# Side-chain chemistry at an antibody interface with a YozE SAM-like domain

A surface that mixes arginines, acidic residues and exposed nonpolar groups poses a chemical problem: a binder must compensate for the water it strips from charges of both signs while also fitting the shape between them. The site examined here, on a YozE SAM-like domain-containing protein from Alphaproteobacteria, is such a surface, and the binder is an antibody Fv.

Target sequence: MSFRDYISNRQARGNPQGDFVRDAKLDPNLPDVESWAQLRAYLERNRACDGAIDAARSVWGSYVAKTRRSARSV

Starting design: VH: EVQLVESGGGVVQPGGSLRLSCAASGFTDDGYEASWIRQAPGKGLEWVSGIRGRRGNTYYRDSVKGRFTISRDNSRKTLYLQMNSLRAEDTAVYYCARYEKRGLLSQLSLYWGQGTTVTVSS VL: DIVMTQTPLSLPVTPGEPASISCRSNQDLLKEFGLNWLEWYLQKPGQSPRLLIYKASNRASGVPDRFSGSGAGTDFTLRISRVEAEDVGVYYCMQDNQYPYTFGQGTKVDIK

The predicted pose of the binder on its target:
């Protein structure tokens, strides 16, 4: 499951993480990132504020955790 | 309301020093990119220096490297430019400018101060 | 350093007519993430500059839709679909692809 797929299916709640999810759903330029470093680089290049970067790190952590659970439940 | 106010400009002899300040108010984010941009009399805009990111990485145009130092004080929300070894060609209005972006897809804003004048003459 | 070249340097305009300004770089600005790191600014007489366009084609907050940016790589255009009297001033392009950031020479737009 790609990060873009995860974002498409994730609920955008009323919190900083939800704000990132909402923005990411609507961003046609969001790359197919394979690491936190790639996602962070994209956000920094687009001048995302520190709060947005922190929220994105939390969402990335959830994505990695879900990907690991899916791989283990074979 | 967002506001940037520069200060510290003045008249100075070649080889002298000045410290410019840019006080920011009304910004709500805690991470930003900010720059000093100058404009000599009757000339175009010239980027001088920038500071970017949480770590505060600094960047300079070659003609000021080693003479100018950009810094910021996050607690006072103030950007500084320490200018040493001033030359006649440094004569300009100096603007501070600060980007602001709410989230990933929000429209980018760039706020400018009104400028402070630096004159380097004998 | 990336050199930015604007044409024309002076552009007399008639209100209600379209206007265009060209900006050319000596290096490709389409690098990271397939985006063009090029900005357009307007400095009205006696004022500080104002950001109009970022990433070549995105309007900044509060910029009227008569302003549009286009182009890719090394060739970029700012277009005003219908010039208004308030649009007079000096227009600059600037690359924010890499440090040091660099401006074009400016295009002075005046009413005929």
């Amino acid at each position: 499951m790609s990060f873009r797929d995860y974002i498409s299916n994730r609920q955008a709640r009323g919190n900083p993480q939800g704000d990132f999810v909402r923005d990411a759903k609507l961003d046609p330029n969001l790359p197919d990132v394979e690491s936190w470093a790639q996602l962070r680089a994209y956000l920094e290049r687009n001048r995302a504020c520190d709060g947005a970067i922190d929220a994105a790190r939390s969402v990335w952590g959830s994505y990695v955790a879900k990907t690991r659970r899916s791989a283990r439940s074979v | 309301e967002v506001q940037l106010v520069e200060s510290g400009g003045g008249v100075v002899q070649p080889g002298g020093s000045l410290r410019l300040s840019c006080a920011a108010s009304g910004f709500t984010d805690d991470g930003y990119e900010a720059s000093w941009i100058r404009q000599a009399p009757g000339k175009g805009l010239e980027w001088v220096s920038g500071i970017r990111g949480r770590r505060g990485n600094t960047y300079y145009r070659d003609s000021v490297k080693g003479r100018f130092t950009i810094s910021r004080d996050n607690s006072r929300k103030t950007l500084y430019l320490q200018m040493n070894s001033l030359r006649a060609e440094d004569t300009a209005v100096y603007y501070c400018a600060r980007y602001e972006k709410r989230g990933l897809l929000s429209q980018l804003s760039l706020y400018w101060g009104q400028g402070t004048t630096v004159t380097v003459s004998s | 350093d990336i050199v930015m070249t604007q044409t024309p340097l002076s552009l007399p305009v008639t209100p209600g007519e379209p206007a265009s300004i060209s900006c050319r770089s000596n290096q490709d600005l389409l690098k990271e993430f397939g985006l063009n790191w090029l900005e357009w600014y307007l400095q009205k007489p006696g004022q500080s500059p104002r950001l109009l366009i970022y990433k070549a084609s995105n309007r900044a907050s509060g910029v009227p839709d008569r302003f549009s940016g286009s182009g890719a790589g090394t060739d970029f255009t700012l277009r005003i679909s219908r010039v208004e009297a308030e649009d007079v001033g000096v227009y600059y392009c600037m690359q924010d692809n890499q440090y040091p950031y660099t401006f074009g020479q400016g295009t002075k737009v005046d009413i005929k």

Every structure and binding outcome described here comes from computation, not experiment. Numbering runs sequentially along each chain rather than following an antibody scheme. Binder residues carry the prefix VH or VL, and unprefixed residues belong to the target.

In the starting model, target R47 forms salt bridges with VH E33, VL E39 and VL D96, while R45 lies against CDR-L1. VH L104 and VH L105, in CDR-H3, rest on the region around D23 and D27, and VH R54 pairs with D50 and D54.

(1) The VL L35F swap is predicted to help binding and is carried forward. This CDR-L1 position lies against N29, in a target loop, with either side chain. The broader aromatic face may cover that surface better, although it finds no new partner at this stage and VH K101 loses its hydrogen bond to the N46 backbone.

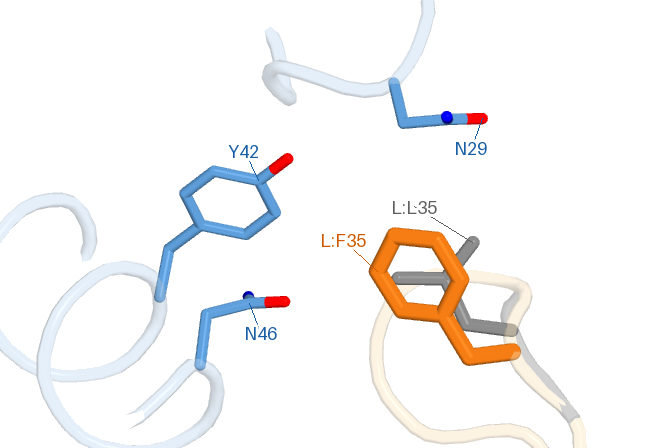
VL L35F, with the old side chain in gray, the new one in orange, and target N29, Y42 and N46 in blue. The close-ups each come from a single predicted structure, whose polar contacts are dashed; the text goes by what most predictions agree on, which may be fewer bonds.

(2) The VH D29S variant is kept, as it is expected to bind the target better. The CDR-H1 aspartate touches C49, whereas serine makes no lasting contact, and the bond from VH K101 to the N46 backbone returns. Shedding an unpaired negative charge in the vicinity of D50 may be worth more than the lost packing.

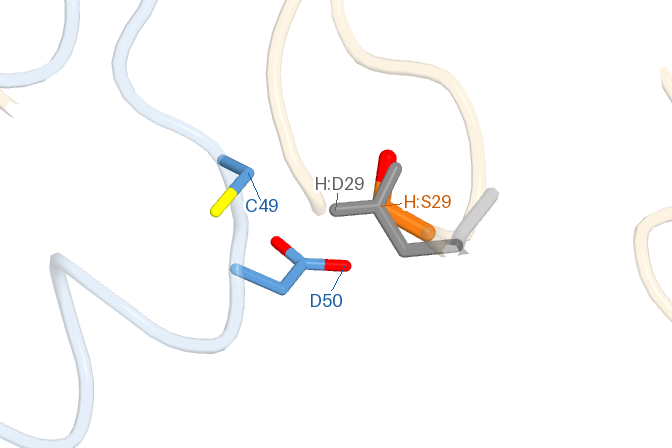
VH D29S, shown with target C49 and D50.

(3) With VL D96W on the binder, predicted binding falls far below that of the best design so far. The CDR-L3 aspartate forms a salt bridge with R47 and, through its backbone, a hydrogen bond to R45. The variant yields no reliable model of the complex, so lost charge pairing and crowding by the indole are only plausible causes.

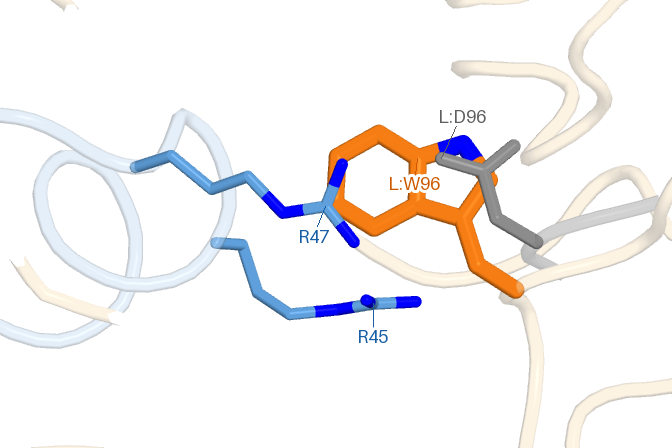
VL D96W, shown with target R45 and R47.

(4) Modelling suggests that, upon VH R55E + VL E32D, the binder gains affinity, and both swaps are retained. In CDR-L1, the shorter VL D32 preserves the packing and salt bridge with R45. In CDR-H2, an arginine with no stable partner becomes a glutamate near E44, a nominally repulsive arrangement. Elsewhere, VH L104 reaches A24, and VH R52 gains a hydrogen bond to the E44 backbone while approaching the like-charged R47. These mixed changes offer no clear explanation, and neither swap can be credited alone.

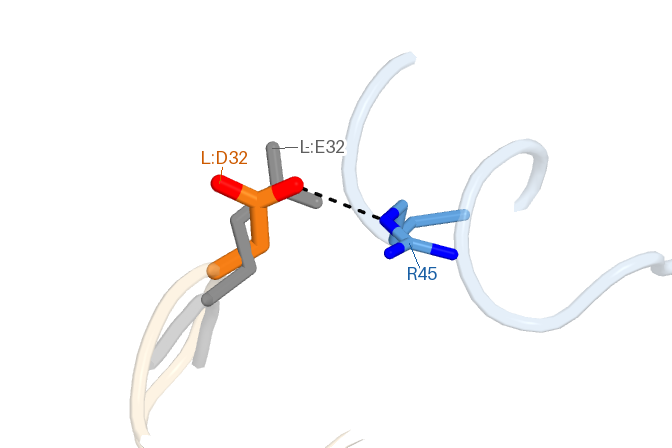
VL E32D, shown with target R45.

(5) For the VH L105R variant, the prediction is weaker binding. Leucine at this CDR-H3 position fits against D23, L26 and D27, but arginine holds no consistent contact with the target. Despite its two aspartates, the patch appears to serve as a packing surface, on which a complementary charge does not guarantee a salt bridge.

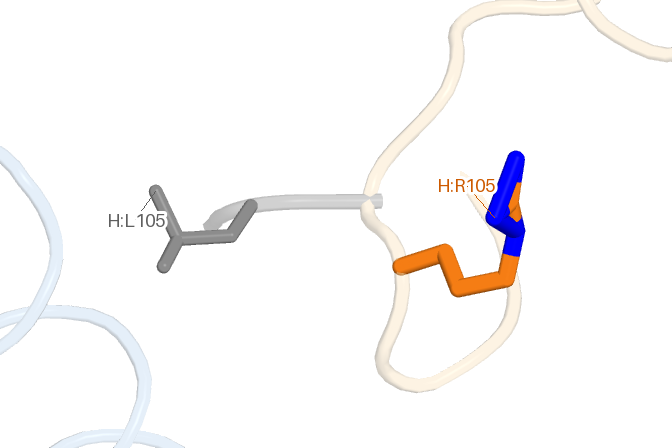
VH L105R, with the old binder laid onto the new pose and no target residue near enough to be drawn.

(6) The VH D30N swap is computed to be roughly neutral for binding and is not adopted. In CDR-H1, a like-charge approach to D50 gives way to a hydrogen bond between the two backbones, and the VH L105 backbone gains a bond to D23. These changes look favorable, so the contacts leave the lack of benefit unexplained.

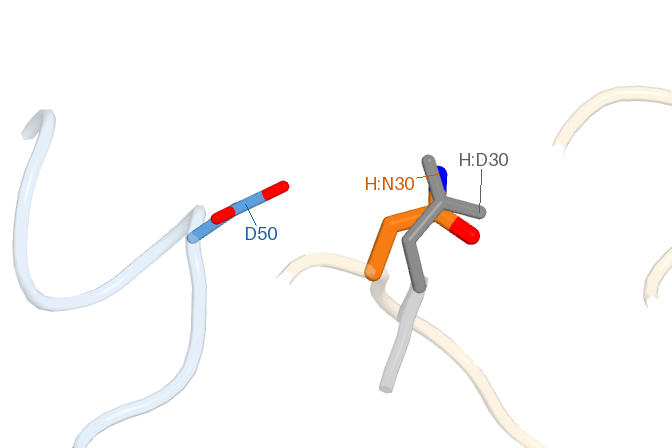
VH D30N, shown with target D50.

(7) The VH L105Y variant is dropped, with far worse predicted binding. No dependable bound arrangement emerges to compare with the leucine's packing against D23, L26 and D27. Taken with the arginine result, this suggests that the site suits a compact aliphatic group better than a larger, more polar one.

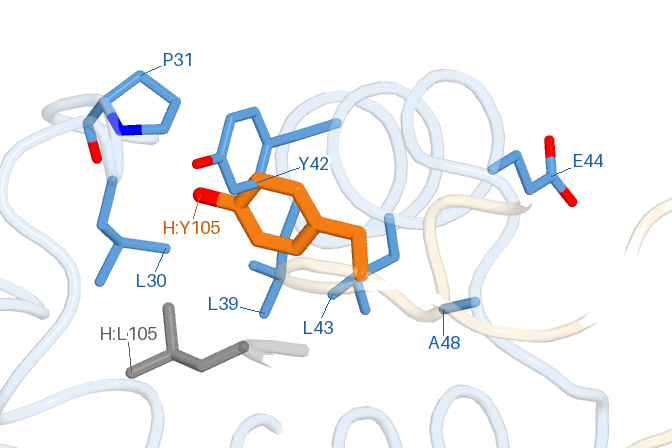
VH L105Y laid onto the earlier design's pose, with target residues including P31, Y42, L43 and E44.

(8) VL D96N on the binder lowers computed binding relative to the best design so far. Asparagine keeps the backbone hydrogen bond to R45 but cannot form the salt bridge with R47. VH L104 also leaves A24, while VH K101 regains its bond to the N46 backbone. Because the amide is close to aspartate in size, the missing charge is the likely cause.

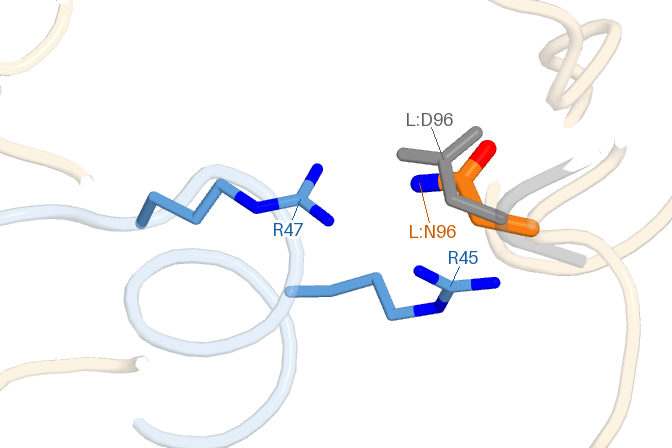
VL D96N, shown with target R45 and R47.

(9) Modelling suggests that, upon VL N97L, the binder retains about the same affinity, and the swap is not carried forward. This CDR-L3 residue bonds to R45 through its backbone both before and after. A main-chain contact presumably asks little of the side chain, which would explain why an amide and a hydrocarbon serve equally.

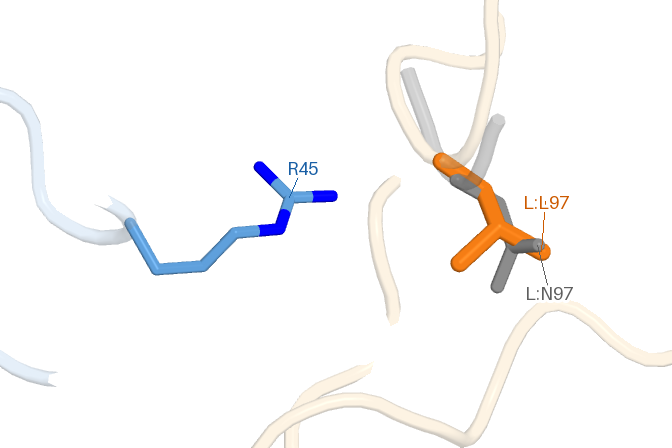
VL N97L, shown with target R45.

(10) In the case of VL F33M, the variant is expected to bind much worse. The CDR-L1 phenylalanine nestles among P31, A41, Y42 and R45, and methionine keeps all of these except P31. VH L104 also loses A24, although VH K101 recovers its bond to the N46 backbone. A flexible thioether probably fills this site less completely than a flat, rigid ring.

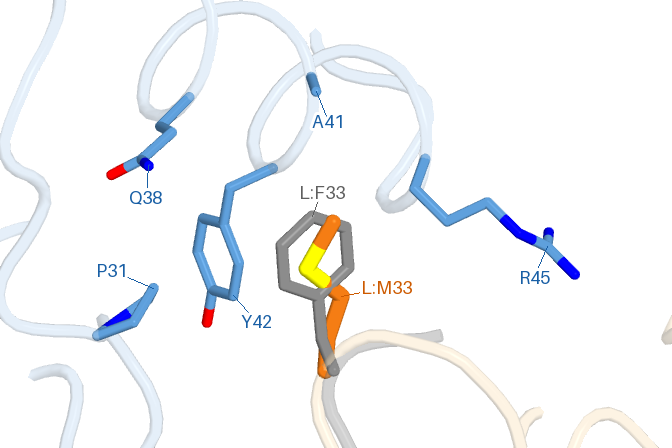
VL F33M, shown with target P31, Q38, A41, Y42 and R45.

(11) The VL K55N swap is predicted to hurt binding severely. The CDR-L2 lysine donates a hydrogen bond to N46, which the shorter asparagine apparently cannot reach. VH R54 also loses its salt bridge with D50, and VH R52 its bond to the E44 backbone, suggesting a wider shift. New contacts from VH K101 to N46 and from VH L104 to F20 evidently do not compensate.

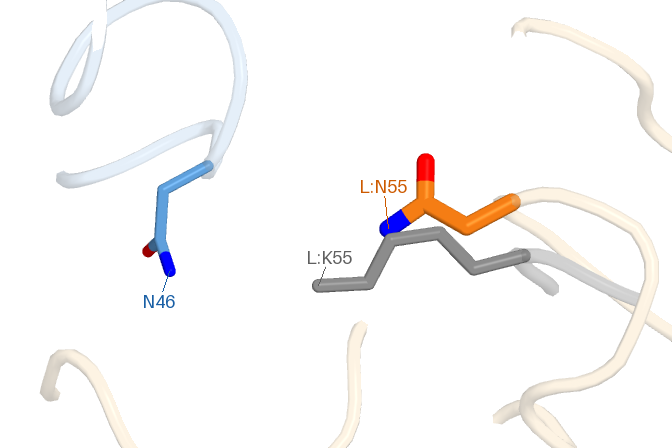
VL K55N, shown with target N46.

(12) The VH K101Q + VL F33Y variant is discarded, as its modelled binding is far weaker. The CDR-H3 lysine lies along N46 and R47 and shares a backbone hydrogen bond with C49, whereas glutamine only grazes that stretch. The tyrosine keeps Y42 and R45 but gives up P31 and A41, perhaps because its hydroxyl suits those nonpolar neighbors poorly. VH L104 loses D27 and VH L108 loses R47, although VL W37 and VL D96 gain contacts. The penalty cannot be apportioned between the swaps.

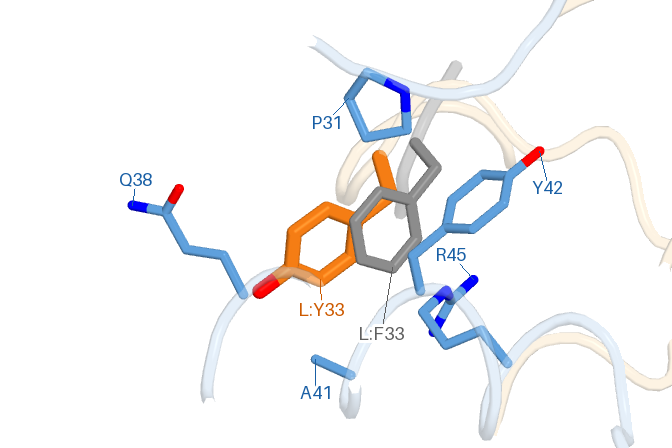
VL F33Y, shown with target P31, Q38, A41, Y42 and R45.

(13) With VL D96Y on the binder, predicted binding is down against the best design so far. The backbone bond to R45 survives, and the ring rests against R47 in place of the salt bridge. R47 also gains contacts with VH E33 and VH Y99, while VH R52 loses its bond to E44. Extra packing around this arginine seems a poor substitute for a well-placed carboxylate.

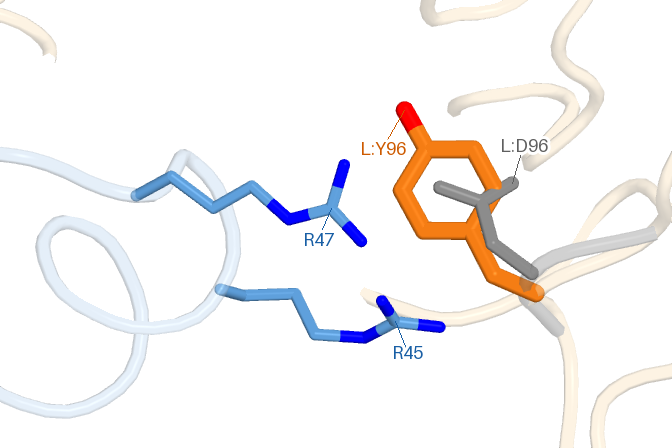
VL D96Y, shown with target R45 and R47.

(14) Modelling suggests that, upon VL E39Y, the binder loses affinity. The salt bridge from this CDR-L1 position to R47 becomes a hydrogen bond. The loss comes despite a new salt bridge between VL D96 and R45 and a backbone bond from VH L105 to D23, again implying that R47 prefers a charged partner.

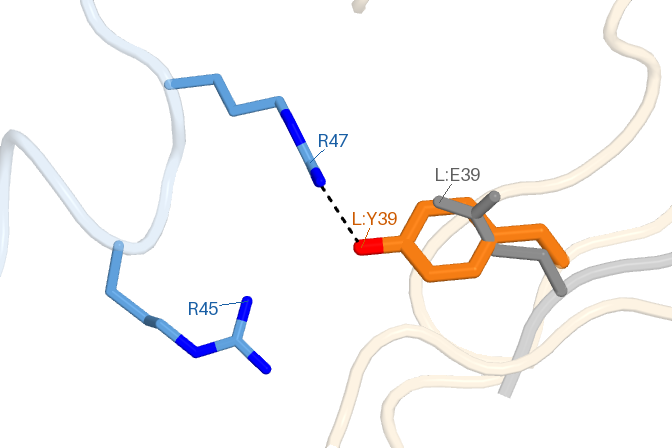
VL E39Y, shown with target R45 and R47.

(15) As for the VL D96E variant, it is computed to bind the target worse. Glutamate preserves both the salt bridge with R47 and the backbone bond to R45, but VL Y101 loses its hydrogen bond to R47 and VH L104 leaves A24. The extra methylene may displace the arginine from its other partners, so charge alone appears insufficient.

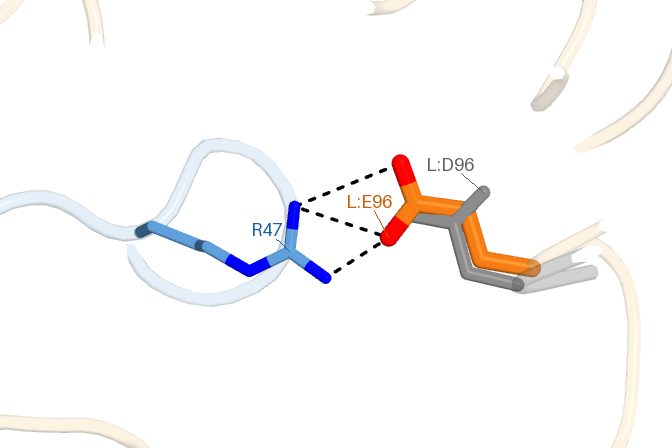
VL D96E, shown with target R47.

(16) The VL D32Q swap is predicted to weaken binding. Glutamine still lies against R45, but offers a neutral hydrogen bond where aspartate makes a salt bridge. Both acids examined at this position pair with R45, and losing that attraction probably outweighs the restored bond from VH K101 to the N46 backbone.

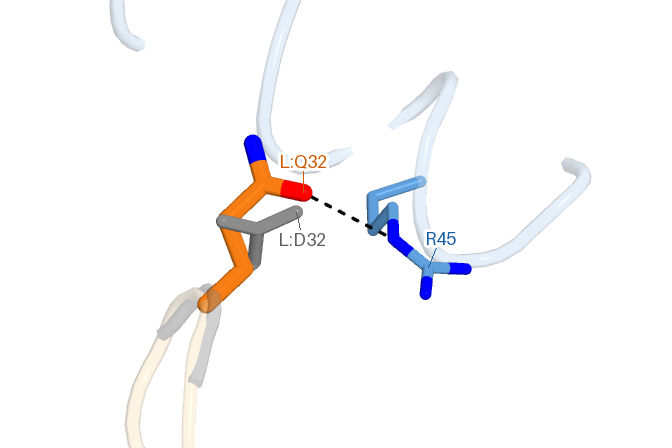
VL D32Q, shown with target R45.

The best design overall is variant 4, which carries VH D29S + VH R55E + VL E32D + VL L35F. It is predicted to bind far better than the starting design, although its interface is modelled with only moderate confidence.

Final design: VH: EVQLVESGGGVVQPGGSLRLSCAASGFTSDGYEASWIRQAPGKGLEWVSGIRGREGNTYYRDSVKGRFTISRDNSRKTLYLQMNSLRAEDTAVYYCARYEKRGLLSQLSLYWGQGTTVTVSS VL: DIVMTQTPLSLPVTPGEPASISCRSNQDLLKDFGFNWLEWYLQKPGQSPRLLIYKASNRASGVPDRFSGSGAGTDFTLRISRVEAEDVGVYYCMQDNQYPYTFGQGTKVDIK

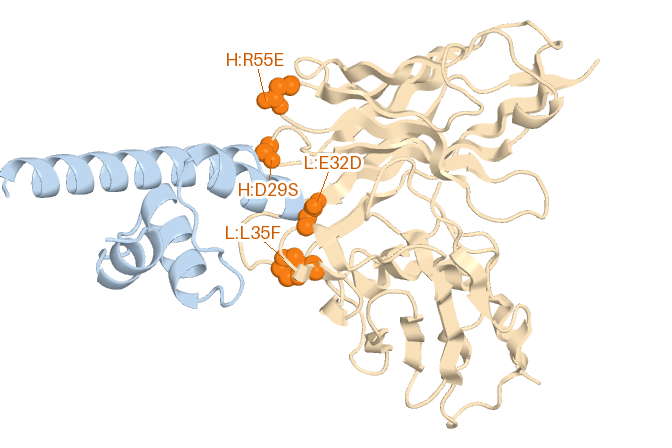
The whole final complex, with the target in pale blue, the binder in pale orange, and side chains that differ from the start as orange spheres.

The predictions favor a binder that meets the target's R45 and R47 with carboxylates. R47 is best served by aspartate specifically at VL 96 and glutamate at VL 39, alongside the untested VH E33, while R45 favors an acid at VL 32. Around these charges, the models prefer phenylalanine at VL 33 against P31, A41 and Y42, phenylalanine at VL 35 against N29 and Y42, leucine at VH 105, and a lysine at VL 55 that reaches N46. Keeping VH K101 is prudent, although its contribution is not isolated.

Elsewhere, serine is preferred to aspartate at VH 29, and VH 30 and VL 97 tolerate the swaps examined. The predictions argue against neutralizing the acids that pair with the arginines, lengthening VL D96, shortening VL K55, giving up the ring of VL F33, or placing a large polar side chain at VH 105.